User: The target is a putative arsenate reductase, ArsC2: MKSILFICTGNSARSIIAESIINKNYSKDFKAYSAGSNPSGKINPHIKEYLITKKYDISNLNSKNFNVFLKDKKIFDYVVTVCSSAHNEICPIWPNKNIIIHWDIKDPVKQIESLDLNKKSIDLIIDETYNILHRKITDWTQSEKNK

The starting design is a 94-residue minibinder: QDEADILVDVFEELQKEIIEIMKKKGLSEELQAKILQVLQSILIIAIYYLQGDDYYYDAMEKLEKLLKTFSEKELEKAINIFFEALKEYAKKHQ

In silico complex, binder last:
Amino acid sequence: MKSILFICTGNSARSIIAESIINKNYSKDFKAYSAGSNPSGKINPHIKEYLITKKYDISNLNSKNFNVFLKDKKIFDYVVTVCSSAHNEICPIWPNKNIIIHWDIKDPVKQIESLDLNKKSIDLIIDETYNILHRKITDWTQSEKNK
Amino acid sequence: QDEADILVDVFEELQKEIIEIMKKKGLSEELQAKILQVLQSILIIAIYYLQGDDYYYDAMEKLEKLLKTFSEKELEKAINIFFEALKEYAKKHQ
Repeated sequence: MKSILFICTGNSARSIIAESIINKNYSKDFKAYSAGSNPSGKINPHIKEYLITKKYDISNLNSKNFNVFLKDKKIFDYVVTVCSSAHNEICPIWPNKNIIIHWDIKDPVKQIESLDLNKKSIDLIIDETYNILHRKITDWTQSEKNK
Repeated sequence: QDEADILVDVFEELQKEIIEIMKKKGLSEELQAKILQVLQSILIIAIYYLQGDDYYYDAMEKLEKLLKTFSEKELEKAINIFFEALKEYAKKHQ
């Protein structure tokens, strides 16, 4: 079983979604974790509701700083940064000891907060982020099978 | 490990101080993100160095590349903000 760390800025949306997808659908081969470079301290309520609607177990998800893993000398087989240059986000720089992957994913929380949106529009924004991450994870896990 | 715990606690406090200072100065989101990434990269380098992990050299090279994206004026602002945060930290821990 291989370990994956997903990092975004807030650890309230993108990295939470990615962690959830891996641990529900790919738990036979992978164990996922998530962290933030500047964590908000809580999962975004709209993201939490979305994941519940999609039948994900959210009970062990939290918003936390990546330093908790540094302190414990936790080693991951993969580190995946999911920050976006379009939002001027920069994730922590990791040494090359781990396999480093970057997926440029727009922050759905910034999109939701920058507009006065109804629930339907909020759900569409989150759904877009979820589908992008789901596709990237699907493609990536299939690629890992061929190694 | 005690040294790593202390270092992490110090850097978490400094990050809070830096964020407050940047808000007061009205820096762009882009510059704020870059300044925070510098702080976080320094922590990672320091932890790997304390652990005797030679991979801290690779992290240092990546930080150097990040610093090259700063203009001279942006670097001056970052340095002043780091010094201001250190002063606030020292006041709280006297």

Where do they meet?

Model: The binder's three helices cover target helix residues F66, N67, L70 and K71, plus nearby loops, especially N88 to N98. All structures and binding changes here are computed by a model, not measured. Each trial makes swaps in the reference, the best binder design so far, and is compared with it.

User: What do Q1D and Y55E do?

Model: Q1 hydrogen-bonds to the target's K71 backbone, and Y55, in helix 3, rests on target P95, N96 and K97. Predicted binding is much weaker. The model cannot place this variant reliably, so neither swap can be singled out.

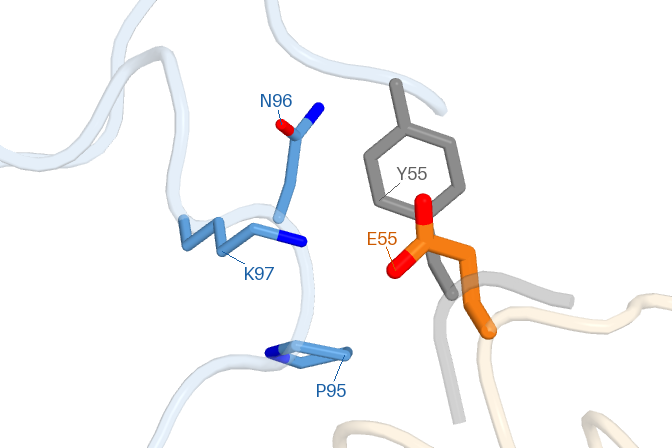
Y55E beside target P95, N96 and K97, with the old side chain gray, the new one orange and target residues blue. Only one of the repeated predictions is pictured each time, with dashes for its possible hydrogen bonds; a bond that most other predictions lack is treated as absent in the text.

User: And Q37M, I47T and A59H?

Model: In helix 2, Q37 lies against target I90 and hydrogen-bonds to the C91 backbone, while I47 grazes target L70. A59, in helix 3, brushes target P95. The result is a large predicted loss, with no dependable structure. Histidine may be too bulky beside P95, though the other swaps could matter too.

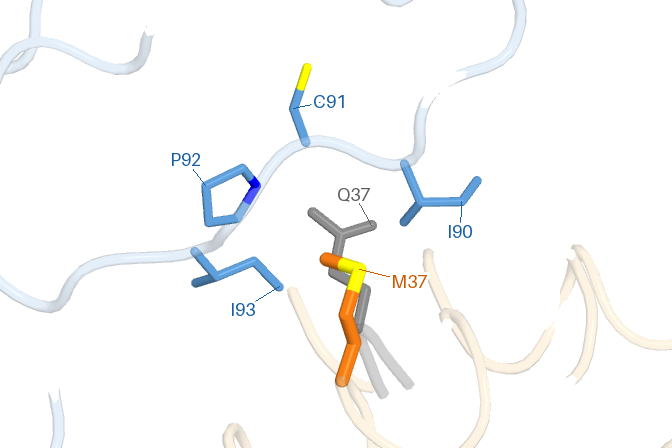
Q37M near target I90, C91, P92 and I93.

User: How about I44L with Y55F?

Model: I44, in helix 2, sits against target F66 and P95, and Y55 covers target P95 to K97. Predicted binding is sharply reduced, and the placement is uncertain. Both swaps are conservative, but leucine's different branching might fit this nonpolar patch less well.

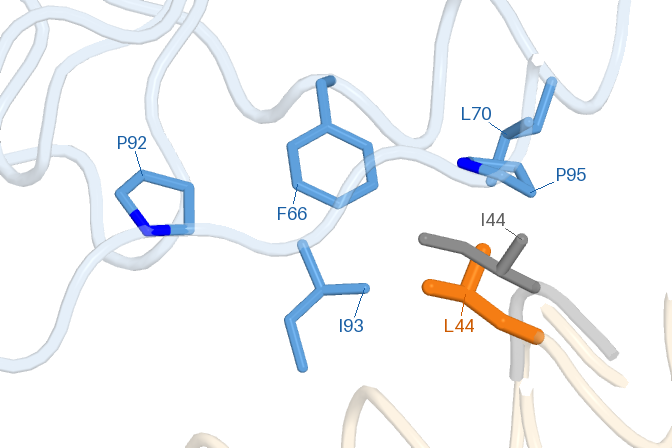
I44L among target F66, L70, P92, I93 and P95.

User: What if Y55F comes with V8I and E29V?

Model: V8, in helix 1, contacts target N67 and K71, and E29, in helix 2, just reaches target N88. This is a poorer predicted binder, again without a trustworthy structure. Y55F appears in both of these losses, but never alone.

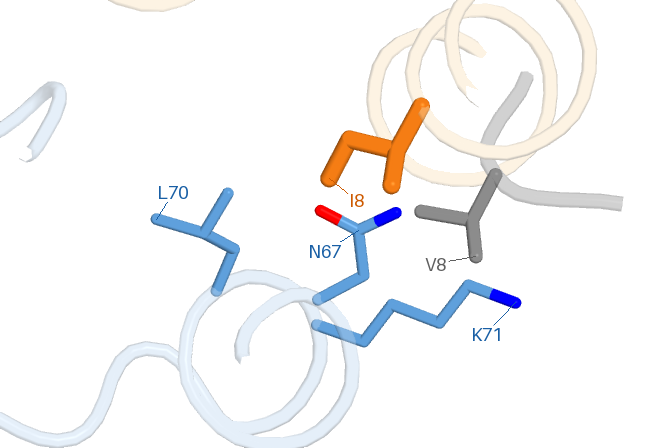
V8I beside target N67, L70 and K71.

User: What about E29K and I47V?

Model: E29 and I47 only skim target N88 and L70, respectively. Predicted binding is much stronger, and this becomes the reference. The new side chains make equally light contact, so they don't explain the gain directly. Elsewhere, binder S41 gains a hydrogen bond to the target's I93 backbone and Y48 settles against target I75 and K97, while Q1 and K62 lose their bonds to target backbone. The helices may simply seat better.

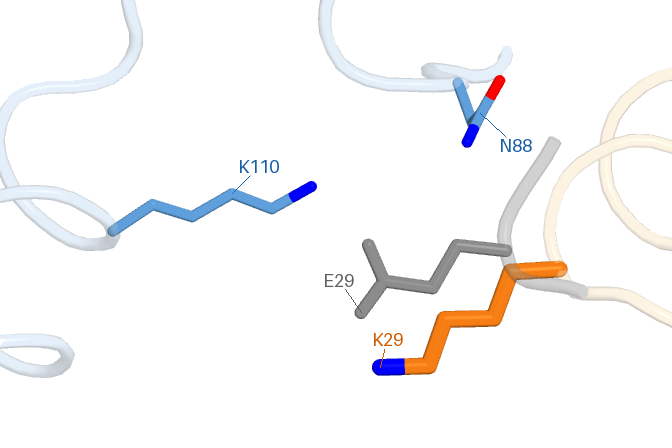
E29K near target N88 and K110.

User: What follows from K29T and D58S?

Model: K29 grazes target N88, while D58, in helix 3, hydrogen-bonds to both the side chain and backbone of target N96. A large predicted loss follows. No reliable structure emerges, but serine may be too short to keep those bonds.

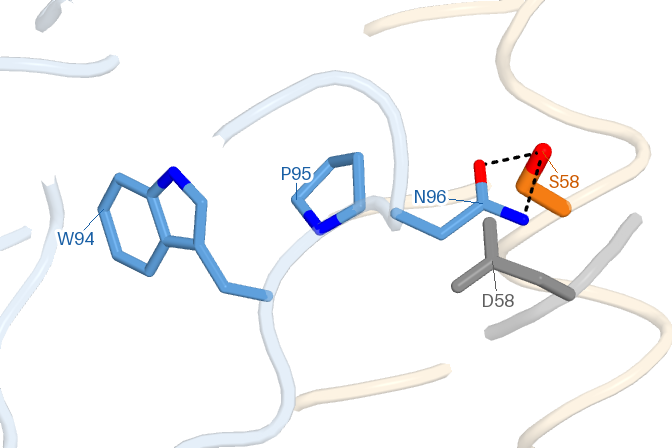
D58S beside target W94, P95 and N96.

User: And D9E, Y48Q and Y56R?

Model: D9 forms a salt bridge with target K71, and Y56 brushes target P95. Y48, in helix 2, nestles among target I75, W94, P95 and K97 and hydrogen-bonds to N98. This variant is a far poorer predicted binder, with no clear placement. Glutamine probably cannot replace the ring's broad packing surface.

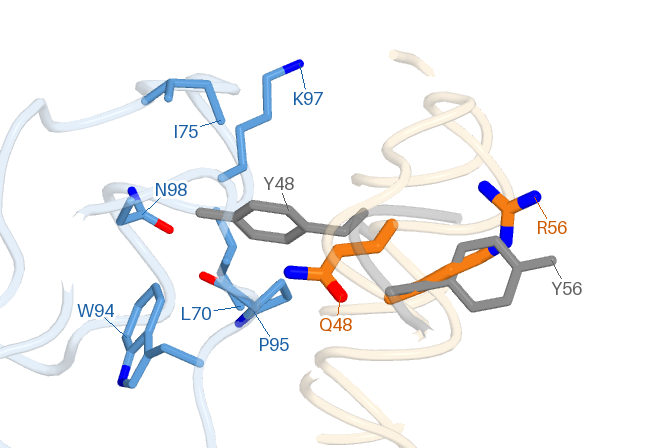
Y48Q and Y56R, overlaid on the reference pose, near target I75 and W94 to N98.

User: What happens with E12R and K62L?

Model: E12, in helix 1, hydrogen-bonds to target N67, and K62, in helix 3, lies along target I93. Predicted binding is far weaker. The arrangement is uncertain, though arginine might lose the N67 bond and be repelled by the target's nearby K71.

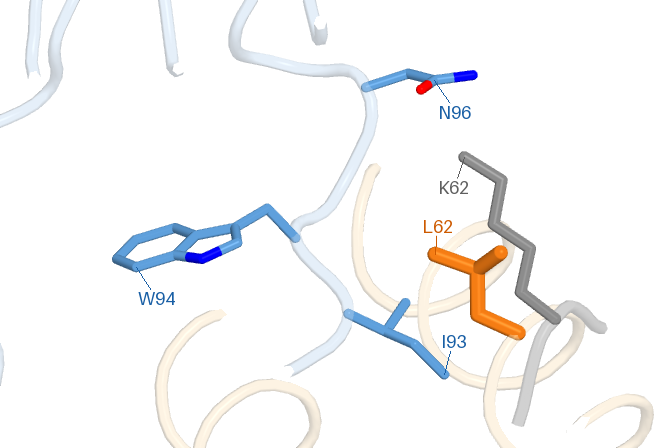
K62L, overlaid on the reference pose, near target I93, W94 and N96.

User: How does E12P do with L43Y?

Model: E12 supplies that bond to target N67, and L43, in helix 2, leans on target L70. Predicted binding is greatly reduced. P12 hardly reaches N67, while Y43 spreads over target F66, N67 and L70. New contacts form around helix 1, but binder L36, Y48 and L63 lose target I90, I75 and I93, respectively. Proline may distort its helix, or the larger tyrosine may shift the binder.

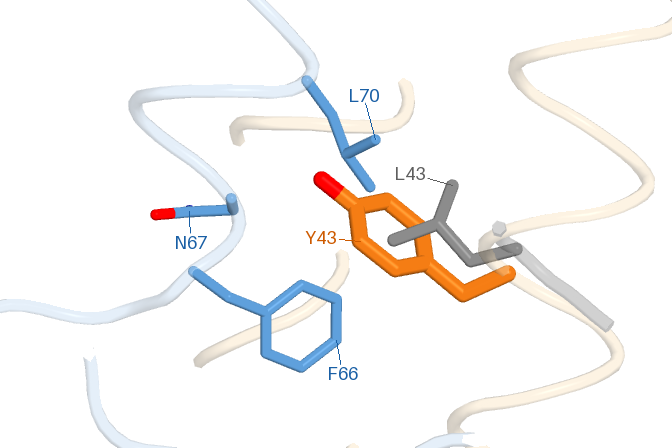
L43Y against target F66, N67 and L70.

User: What about E30D and Y55Q?

Model: E30, in helix 2, rests on target N88, and Y55 on target N96 and K97. Predicted binding is essentially unchanged, so the reference stays. D30 only grazes N88 and Q55 keeps just K97, while binder Y56 now meets target P95. Position 55 apparently does not need a ring.

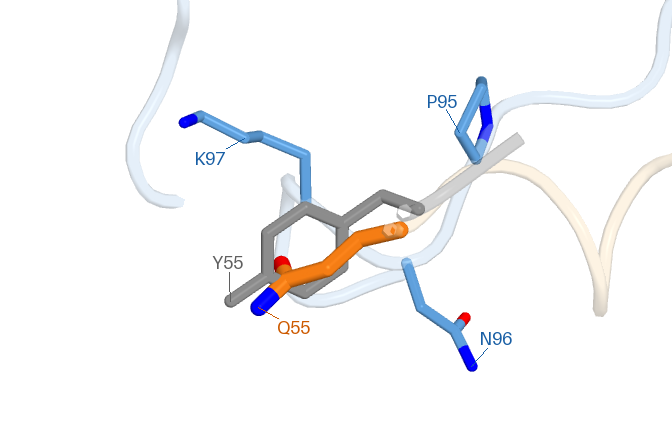
Y55Q beside target P95, N96 and K97.

User: And I44M with Y55L?

Model: I44 now fits among target F66, P92, W94 and P95, while Y55 touches target N96 and K97. The pair gives a large predicted loss and no dependable structure. Both replacements for I44 accompany losses, suggesting its shape matters, but position 55 changes each time too.

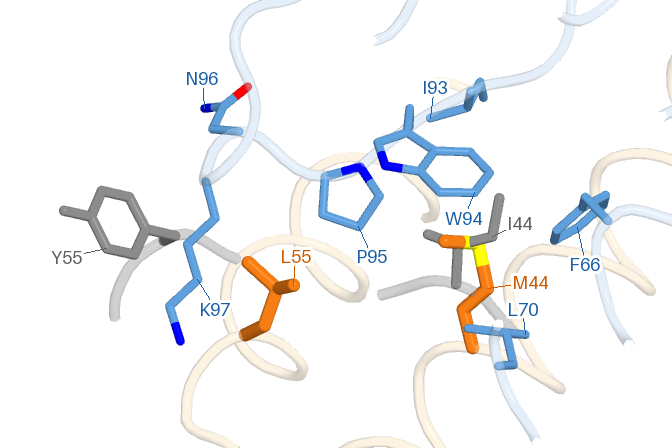
I44M and Y55L near target F66, L70 and I93 to K97.

User: What do D9Y and Y48E do?

Model: D9 pairs with target K71, and Y48 fills the space by target I75, W94 and P95. Predicted binding is much weaker, with placement unresolved. Tyrosine cannot form the salt bridge, and glutamate would put a charge against nonpolar residues, so either could be costly.

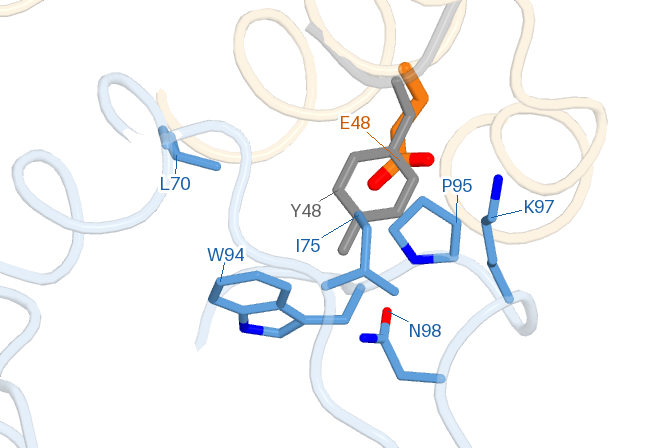
Y48E, overlaid on the reference pose, near target I75 and W94 to N98.

User: How about A33Y and D58Y?

Model: A33, in helix 2, sits against target N88, and D58 hydrogen-bonds to target N96. This is a much poorer predicted binder. Without a reliable structure, crowding by the rings and loss of the N96 bonds are only plausible explanations.

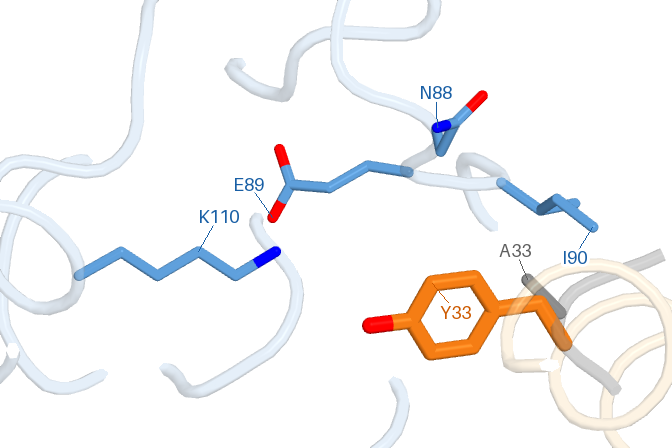
A33Y near target N88, E89, I90 and K110.

User: What comes of E30K, Q51L and Y55S?

Model: E30 contacts target N88, Q51 at the end of helix 2 skims target K73 and I75, and Y55 lies on target N96 and K97. Predicted binding is improved, making this the reference. K30 touches N88 lightly, L51 packs against K73 and I75, and S55 keeps its neighbors while hydrogen-bonding to the K97 backbone. The added packing and hydrogen bond may both help.

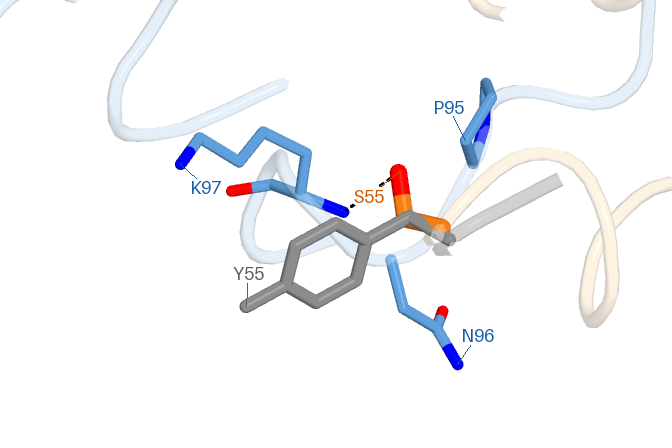
Y55S beside target P95, N96 and K97.

User: And D5E with Q37K?

Model: D5, in helix 1, just reaches target K71, while Q37 contacts target I90 and bonds to the C91 backbone. The outcome is a predicted gain, and both swaps enter the reference. E5 lies against K71, and binder A4 meets target K73. K37 loses the backbone bond and only brushes I90 to I93. Glutamate's longer reach may help, as might a positive charge near the target's E89.

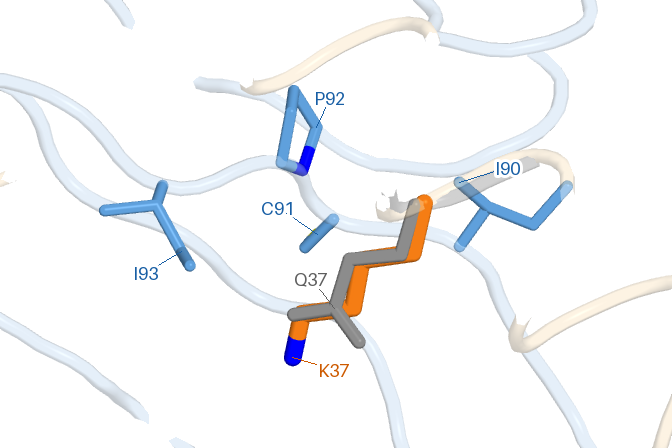
Q37K near target I90, C91, P92 and I93.

User: Which design is best overall?

Model: The one carrying D5E, E29K, E30K, Q37K, I47V, Q51L and Y55S is a far better predicted binder than the start, with a confidently modelled interface: QDEAEILVDVFEELQKEIIEIMKKKGLSKKLQAKILKVLQSILIIAVYYLLGDDSYYDAMEKLEKLLKTFSEKELEKAINIFFEALKEYAKKHQ

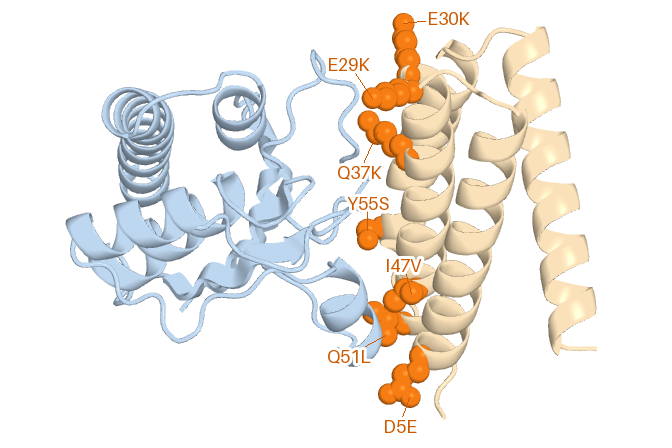
The final complex, with the target pale blue, the binder pale orange and changed side chains as orange spheres.

User: What does this target want from a binder?

Model: The predictions favor a nonpolar center on helix 2: binder L43, I44 and V47 over target L70, I44 also against F66 and P95, and Y48 and L51 against I75. Around it, they favor acidic binder residues: E5 and D9 by target K71, E12 at N67, D53 at K97 and D58 at N96. Small, polar S55 suits the target's K97 backbone, and binder lysines at 29, 30 and 37 accompany predicted gains.

They disfavor reshaping binder I44, replacing Y48 with glutamine or glutamate, giving up E12 or D58, and adding bulk at 33, 43 or 59. Because every trial combines swaps, each single-position preference remains an inference.